The binder covers an exposed strand edge on its target, a PAS domain-containing protein from Brevundimonas, together with the neighbouring sheet, helices and loops. All structures and binding effects described here are computed estimates, which only experiments could confirm.

Target sequence: MFHTETTRLIETWSALPGASRIPDRRDLDALSLGPLVTRLFLLDYRPQASRIRLAGDWIEALHGRPLSGHAWRDLWDHASLPLVESALAQCLQEIRPVILTGDCPRLPGGIEMPLVPLRGPSSRADRIVGLYRPRGFGQPVSRPPTRLSAHASLAVGEPPRARPQLIALQGRRVA

Starting design: MKTLYVSKNPKHKIEVTQTEDGNVQVTIRIGGMVAKAIRKEDALRLLELAKSFGYDVPEEAVEAVKEAVKELA

Modelled complex:
Amino acid sequence: MFHTETTRLIETWSALPGASRIPDRRDLDALSLGPLVTRLFLLDYRPQASRIRLAGDWIEALHGRPLSGHAWRDLWDHASLPLVESALAQCLQEIRPVILTGDCPRLPGGIEMPLVPLRGPSSRADRIVGLYRPRGFGQPVSRPPTRLSAHASLAVGEPPRARPQLIALQGRRVA
Amino acid sequence: MKTLYVSKNPKHKIEVTQTEDGNVQVTIRIGGMVAKAIRKEDALRLLELAKSFGYDVPEEAVEAVKEAVKELA
């Protein structure tokens, strides 16, 4: 089972105003996520060149340094980059949450990382919010900061197979 | 990019691919669910996690995934 915080981020995203196919970053109220906020991050998406716009204090403590303005790829070991970049691209191209799972030496039991797509100021799908959700309990192990490794992803959200809405226009028939 | 395995029917598409760098990955599409994994154990675990999200995962797709993951290290 995924952690309830992972599903909470996805549910919060799914409830955002749906006037367009992709929610506006401005409509995501990070404070509504309460204690999760220290483990949230925001990416400026660019293929192969995404940058961290913001990262919560817990994340920066985990990596041992400030992250704002830094390249997203620098957080990951080299072998993980194809899977991680594919997850970002899928998240934005398919407009759906993607959950990365992987390992971090400071986090015994591994990590879940839900990603949700958002529209930036240009009205393009170029923002991603993610959460660091450790799978284990307790504080990160005391050792030097190291890079994350990713080994799986799962794209979720409302499937394209959603049933057609039956419409009673002026009290008329079902198609 | 080189395809090492494919299983495709109306209920699923399961594909194992290899990059020129030798990285091998399975991609599993069942209905609207899409899972990607580079390890056998992760691929099988993702099927169980997808069920917990309410996706219908047919037994024939599970068997196809078990066959596909033989291509993973």
């Amino acid at each position: 089972m995924f952690h309830t915080e992972t599903t909470r981020l996805i549910e919060t995203w799914s409830a955002l105003p749906g006037a367009s196919r992709i929610p506006d970053r401005r409509d995501l109220d990070a404070l509504s996520l309460g204690p999760l906020v220290t483990r949230l991050f925001l990416l400026d998406y660019r293929p192969q060149a995404s940058r961290i716009r913001l990262a919560g204090d817990w994340i920066e403590a985990l990596h041992g340094r400030p992250l704002s303005g830094h390249a997203w790829r620098d957080l990951w070991d080299h072998a993980s980059l194809p899977l991680v970049e594919s997850a970002l691209a899928q998240c934005l191209q398919e407009i759906r949450p993607v959950i990365l799972t992987g390992d971090c030496p400071r986090l015994p039991g591994g990590i879940e990382m839900p990603l949700v797509p958002l529209r930036g100021p240009s009205s393009r799908a170029d923002r991603i919010v993610g959460l660091y959700r450790p799978r284990g309990f307790g504080q990160p192990v005391s050792r030097p900061p190291t890079r994350l490794s990713a080994h799986a992803s799962l794209a979720v959200g409302e499937p394209p197979r959603a049933r057609p809405q039956l419409i009673a226009l002026q009290g008329r028939r079902v198609a | 990019m080189k395809t090492l395995y494919v299983s495709k029917n109306p209920k699923h598409k399961i594909e194992v691919t290899q990059t020129e760098d030798g990285n091998v990955q399975v991609t599993i599409r069942i209905g609207g669910m899409v899972a990607k994994a580079i390890r056998k154990e992760d691929a099988l675990r993702l099927l169980e996690l997808a069920k917990s999200f309410g996706y219908d995962v047919p037994e024939e797709a599970v068997e196809a995934v078990k066959e596909a993951v033989k291509e993973l290290a």

In this 73-residue minibinder, the fourth strand and following loop pair with target H151, S153 and A155 through backbone hydrogen bonds. The binder's first helix lies alongside, with F53 against target F2, I10, I99 and V156. Each trial changes the incumbent, the best design so far, and is compared with it.

## Trial 1: positions 32, 36, 38 and 55

The changes are G to S at position 32, K to R at 36, I to T at 38 and Y to D at 55. Predicted binding is weaker, and the starting design stays. Binder R36 hydrogen-bonds to target Q90 instead of S86, while S32 retains its backbone bond. Binder T38 trades packing against target H151 for a hydrogen bond, and D55 loses the tyrosine's bond to target G157. The binder's helix also sheds hydrophobic contacts, but no single change can be blamed.

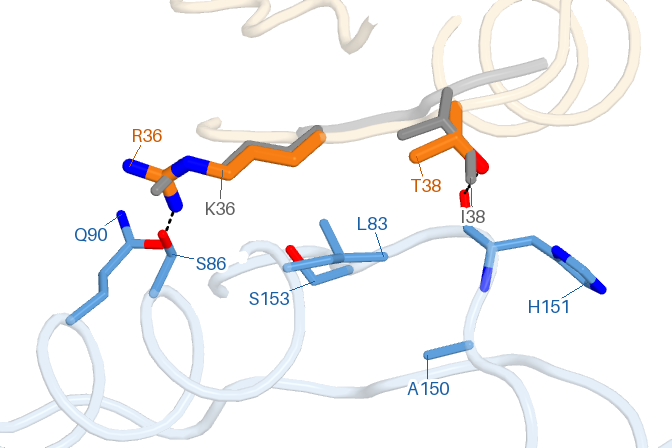
K to R at 36 and I to T at 38 near target S86, Q90 and H151, with old side chains gray, new ones orange and target residues blue. Throughout, dashed lines are the polar contacts of just the one model drawn; the text goes by what most predictions agree on, which may be fewer bonds.

## Trial 2: position 38

With I to V at position 38, the modelled interaction gets stronger, and valine is carried forward. The smaller side chain still packs against target H151, and the backbone bond persists. Binder R39 loses its salt bridge to target D103, so the contacts do not explain the gain.

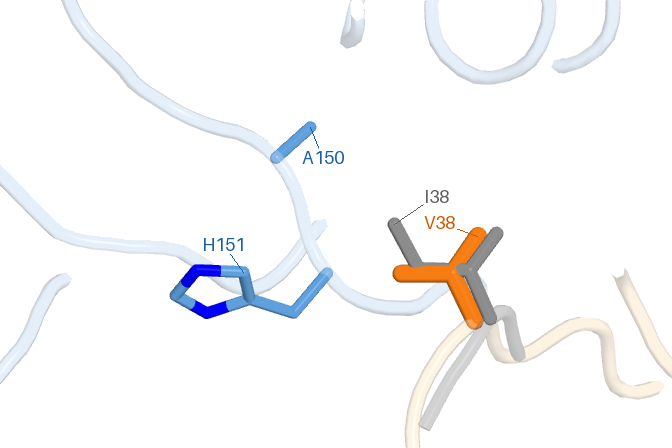
I to V at 38, beside target A150 and H151.

## Trial 3: position 45

Changing R to Y at position 45 makes predicted binding weaker, so the incumbent stands. The arginine, on the binder's helix, sat near the like-charged target R135. Tyrosine packs against that residue and hydrogen-bonds to target E112, while binder L49 shifts from target M1 to L154. These contacts look favourable and leave the setback unexplained.

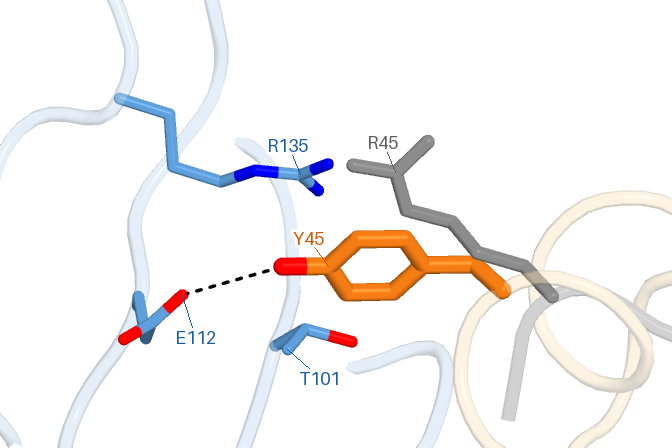
R to Y at 45, with target T101, E112 and R135.

## Trial 4: position 46

After L to M at position 46, predicted binding is stronger, and this design takes over. Leucine packed only on target A152, whereas methionine also reaches T101 and L154. Its longer, flexible side chain probably fits better between the binder's helix and the target's sheet. Binder A50 gains contact with target L154 as well.

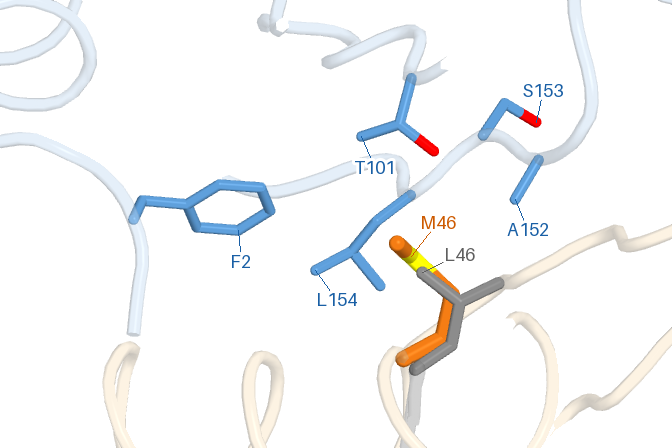
L to M at 46, near target T101, A152 and L154.

## Trial 5: positions 32, 34 and 45

This trial combines G to T at position 32, V to I at 34 and R to Y at 45. The modelled interaction gets stronger, and all three are kept. Binder T32 adds packing on target P159, while I34 preserves the backbone bond to target A155. Binder Y45 again replaces a like-charge pairing with contacts to target E112 and R135, and now touches T101 too. Since tyrosine alone lost ground earlier, either its value depends on neighbours such as M46, or the accompanying changes supply the gain.

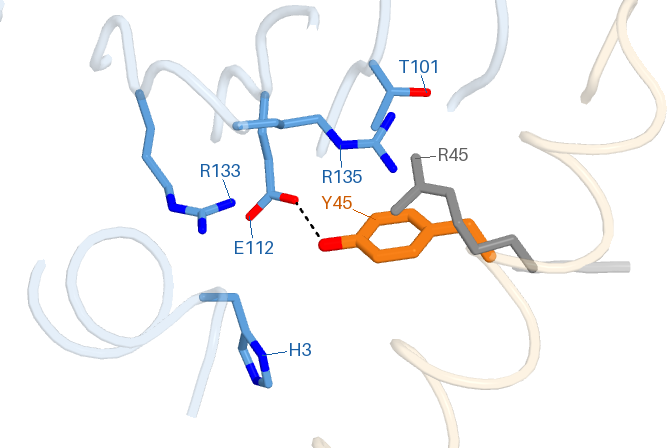
R to Y at 45, among target T101, E112, R133 and R135.

## Trial 6: positions 19, 36, 37 and 39

Here the changes are T to D at position 19, K to R at 36, A to V at 37 and R to K at 39. Predicted binding is stronger, giving a new incumbent. Binder R36 switches its hydrogen bond from target S86 to Q90, and V37 packs on target A152 as alanine did. Position 39 gives up a salt bridge to target D103 but gains a backbone bond to H151. Position 19 has no steady target contact before or after. Extended strand pairing may help, although the changes cannot be separated.

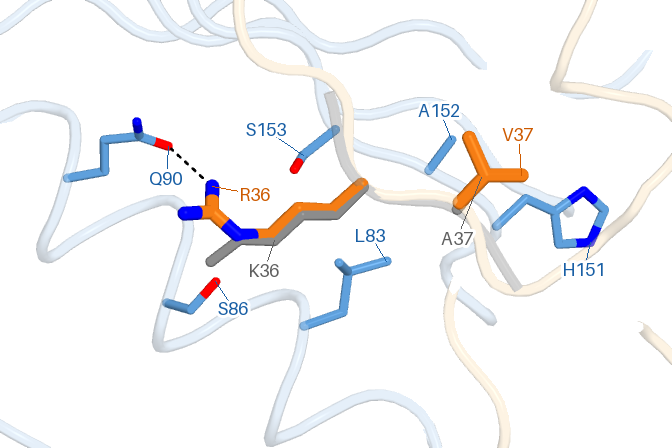
K to R at 36 and A to V at 37, near target S86, Q90 and A152.

## Trial 7: position 38

Reverting V to I at position 38 leaves predicted binding about the same, and valine stays. Both pack on target L83 and H151, and isoleucine also reaches A150. Valine's earlier advantage therefore seems to depend on its surroundings.

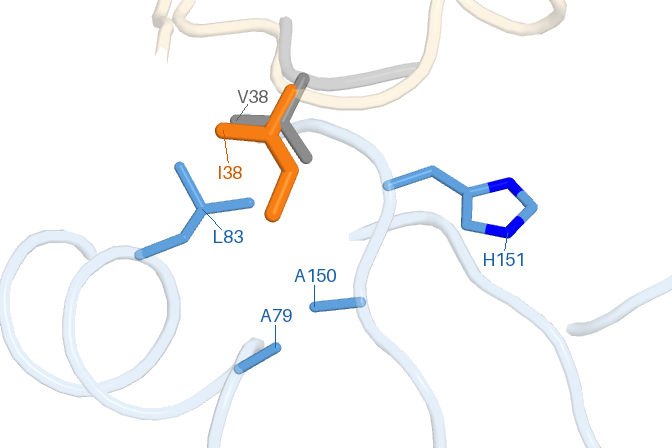
V to I at 38, with target L83, A150 and H151.

## Trial 8: positions 33, 41, 45 and 48

With M to F at position 33, E to N at 41, Y to K at 45 and E to L at 48, the modelled interaction gets far weaker. None is kept. Binder F33 still packs on target L154, and positions 41 and 48 had little or no contact to lose. Binder K45, however, makes none of the tyrosine's contacts with target T101, E112 and R135. The binder shifts, and K39 loses its backbone bond to target H151. Removing the ring is a plausible, unisolated cause.

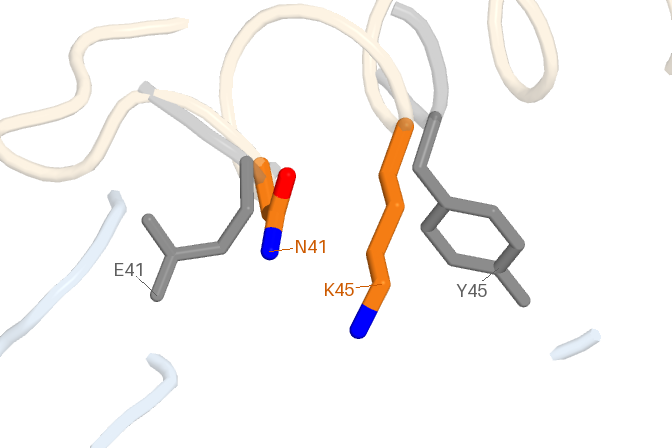
Y to K at 45 and E to N at 41, with the old binder laid onto the new pose and no target residue close enough to draw.

## Trial 9: positions 45, 46 and 55

The next changes are Y to R at position 45, M to N at 46 and Y to F at 55. Predicted binding is far weaker, and the incumbent remains. The variant cannot be placed reliably on the target, so its contacts are unknown. Chemically, it restores a positive charge near target R135, puts a polar amide where methionine packed, and removes the hydroxyl that probably bonded to target G157. Any of these could contribute.

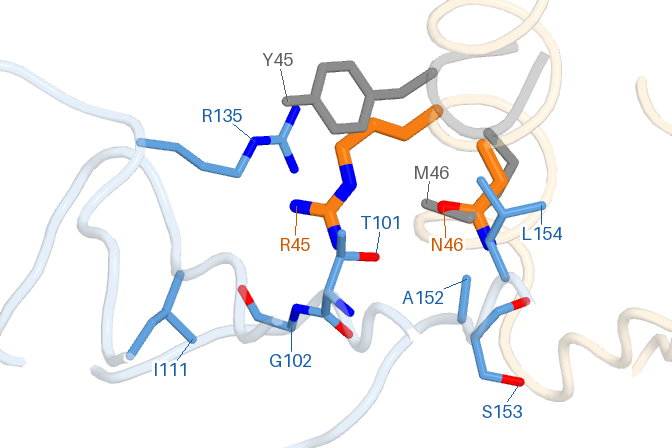
Y to R at 45 and M to N at 46, laid onto the earlier design's pose near target T101, R135, A152 and L154.

## Trial 10: position 39

When K changes to N at position 39, the modelled interaction gets weaker, so lysine is retained. Asparagine still packs on target H151 and hydrogen-bonds to it, but the bond between the two backbones disappears. Binder D42 also loses its bond to that histidine. These losses apparently outweigh new contacts elsewhere.

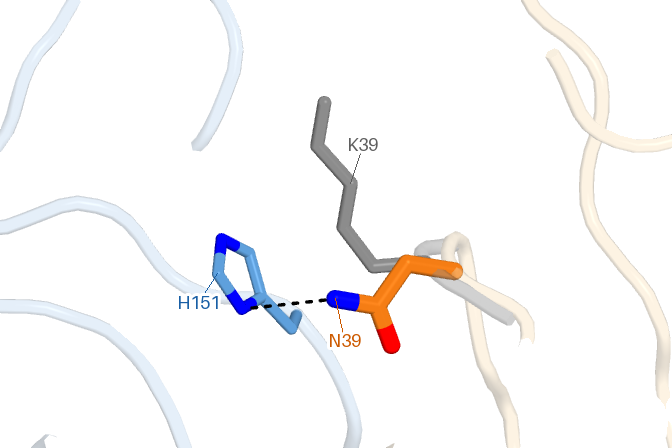
K to N at 39, beside target H151.

## Trial 11: positions 34, 36 and 39

Together, I to M at position 34, R to S at 36 and K to T at 39 make predicted binding far weaker, and they are discarded. The original residues formed backbone bonds with target A155, S153 and H151, respectively, and all three pairings vanish. Binder M34 and S36 merely graze the target, and T39 has no lasting contact. Side chains thus seem able to disrupt strand pairing, though which is responsible remains open.

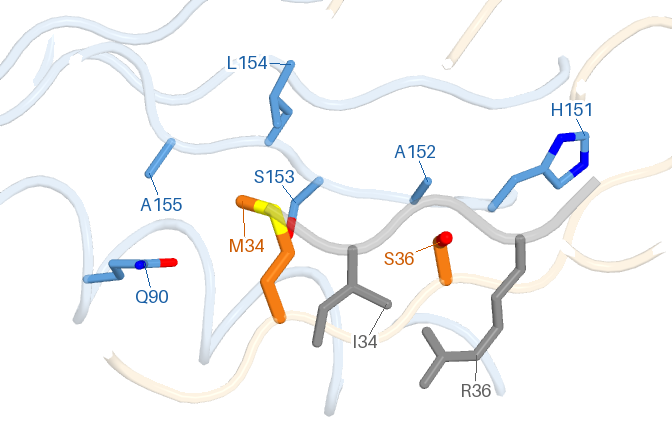
I to M at 34 and R to S at 36, with the old binder laid onto the new pose by target Q90 and H151 to A155.

## Trial 12: position 52

Changing S to A at position 52 leaves the modelled interaction essentially unchanged, and serine stays. Serine had no steady target contact and alanine only brushes target H3, suggesting that this helix position is peripheral.

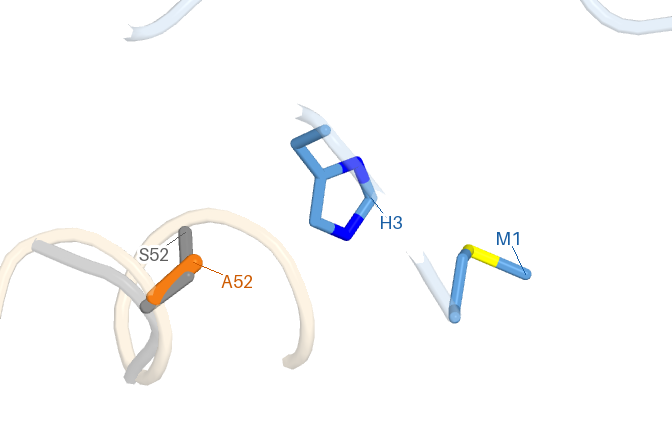
S to A at 52, near target M1 and H3.

## Trial 13: position 55

For Y to H at position 55, predicted binding is much as before, so the incumbent holds. Like tyrosine, histidine in this binder loop packs on target V156 and hydrogen-bonds to the backbone of G157. Either polar ring appears to serve.

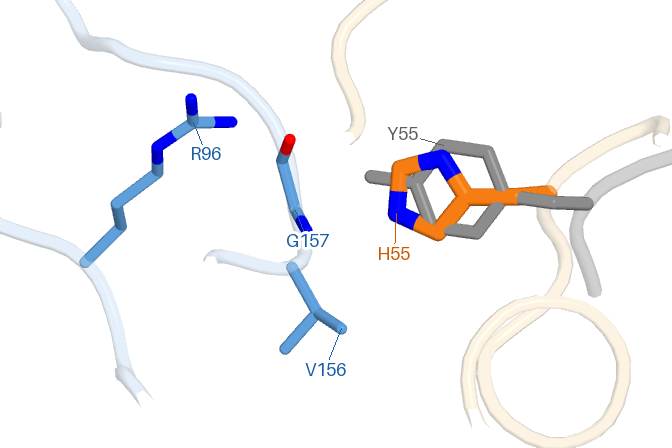
Y to H at 55, with target R96, V156 and G157.

## Trial 14: position 36

With R to H at position 36, the modelled interaction holds roughly steady, and arginine remains. Histidine drops the hydrogen bond to target Q90 but keeps the backbone pairing with S153. The side-chain bond therefore looks dispensable.

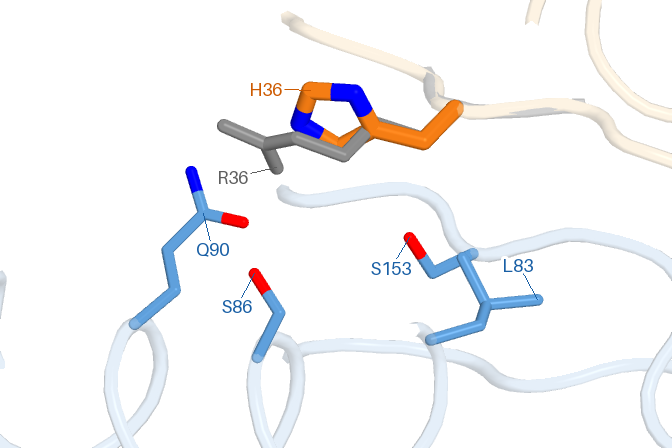
R to H at 36, near target S86, Q90 and S153.

## Trial 15: position 34

Returning I to V at position 34 makes little difference to predicted binding, and isoleucine is kept. Both are beta-branched residues suited to strands, and both preserve the backbone bond to target A155. This hints that isoleucine contributed little in trial 5.

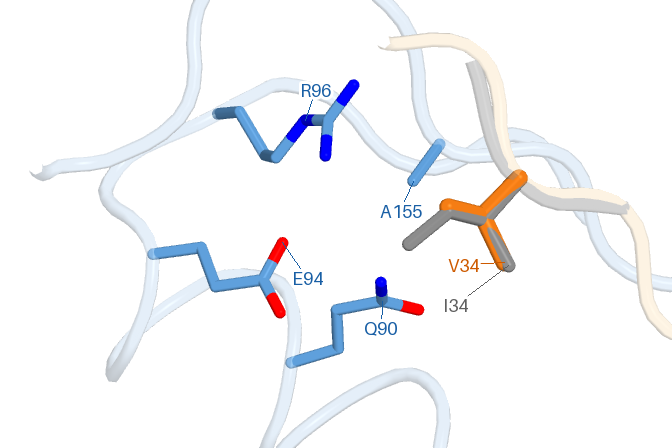
I to V at 34, with target Q90, E94 and A155.

## The overall best design

The best design comes from trial 6 and includes the changes from trials 2, 4 and 5. Its predicted binding is far stronger than the starting design's, and its interface is modelled with confidence.

Final design: MKTLYVSKNPKHKIEVTQDEDGNVQVTIRIGTMIARVVKKEDALYMLELAKSFGYDVPEEAVEAVKEAVKELA

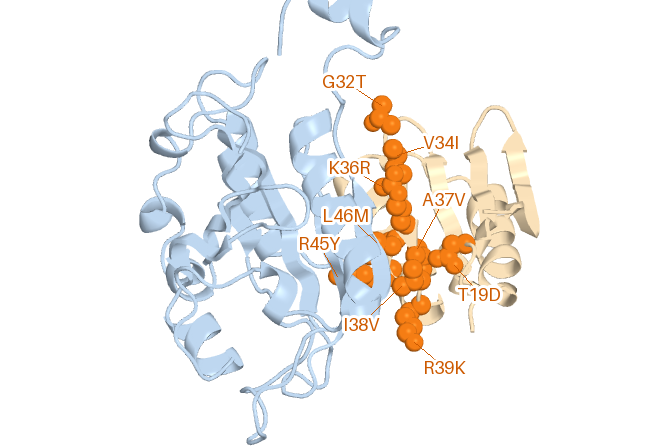
The final complex, with the target pale blue, the binder pale orange and side chains that differ from the start as orange spheres.

## What the target asks of a binder

The predictions favour intact backbone pairing of binder positions 34, 36, 38 and 39 with target A155, S153 and H151. Valine or isoleucine suits 34 and 38, arginine or histidine suits 36, and lysine is preferred to asparagine at 39.

Beside this strand, they favour hydrophobic packing, with methionine at 46 spanning target T101, A152 and L154. Binder M33, V37, L49 and F53 complete that surface, and D42 bonds to target T101, H151 and R135, although none was tested alone. A ring that can hydrogen-bond suits 55. The best design also places threonine at 32 against the target's loop around P159, and tyrosine at 45 against E112 and R135, though that tyrosine appears only in gains shared with other changes.

The predictions argue against combinations that loosen the paired strand, or that replace the packing residues at 45 and 46 with positively charged or small polar ones.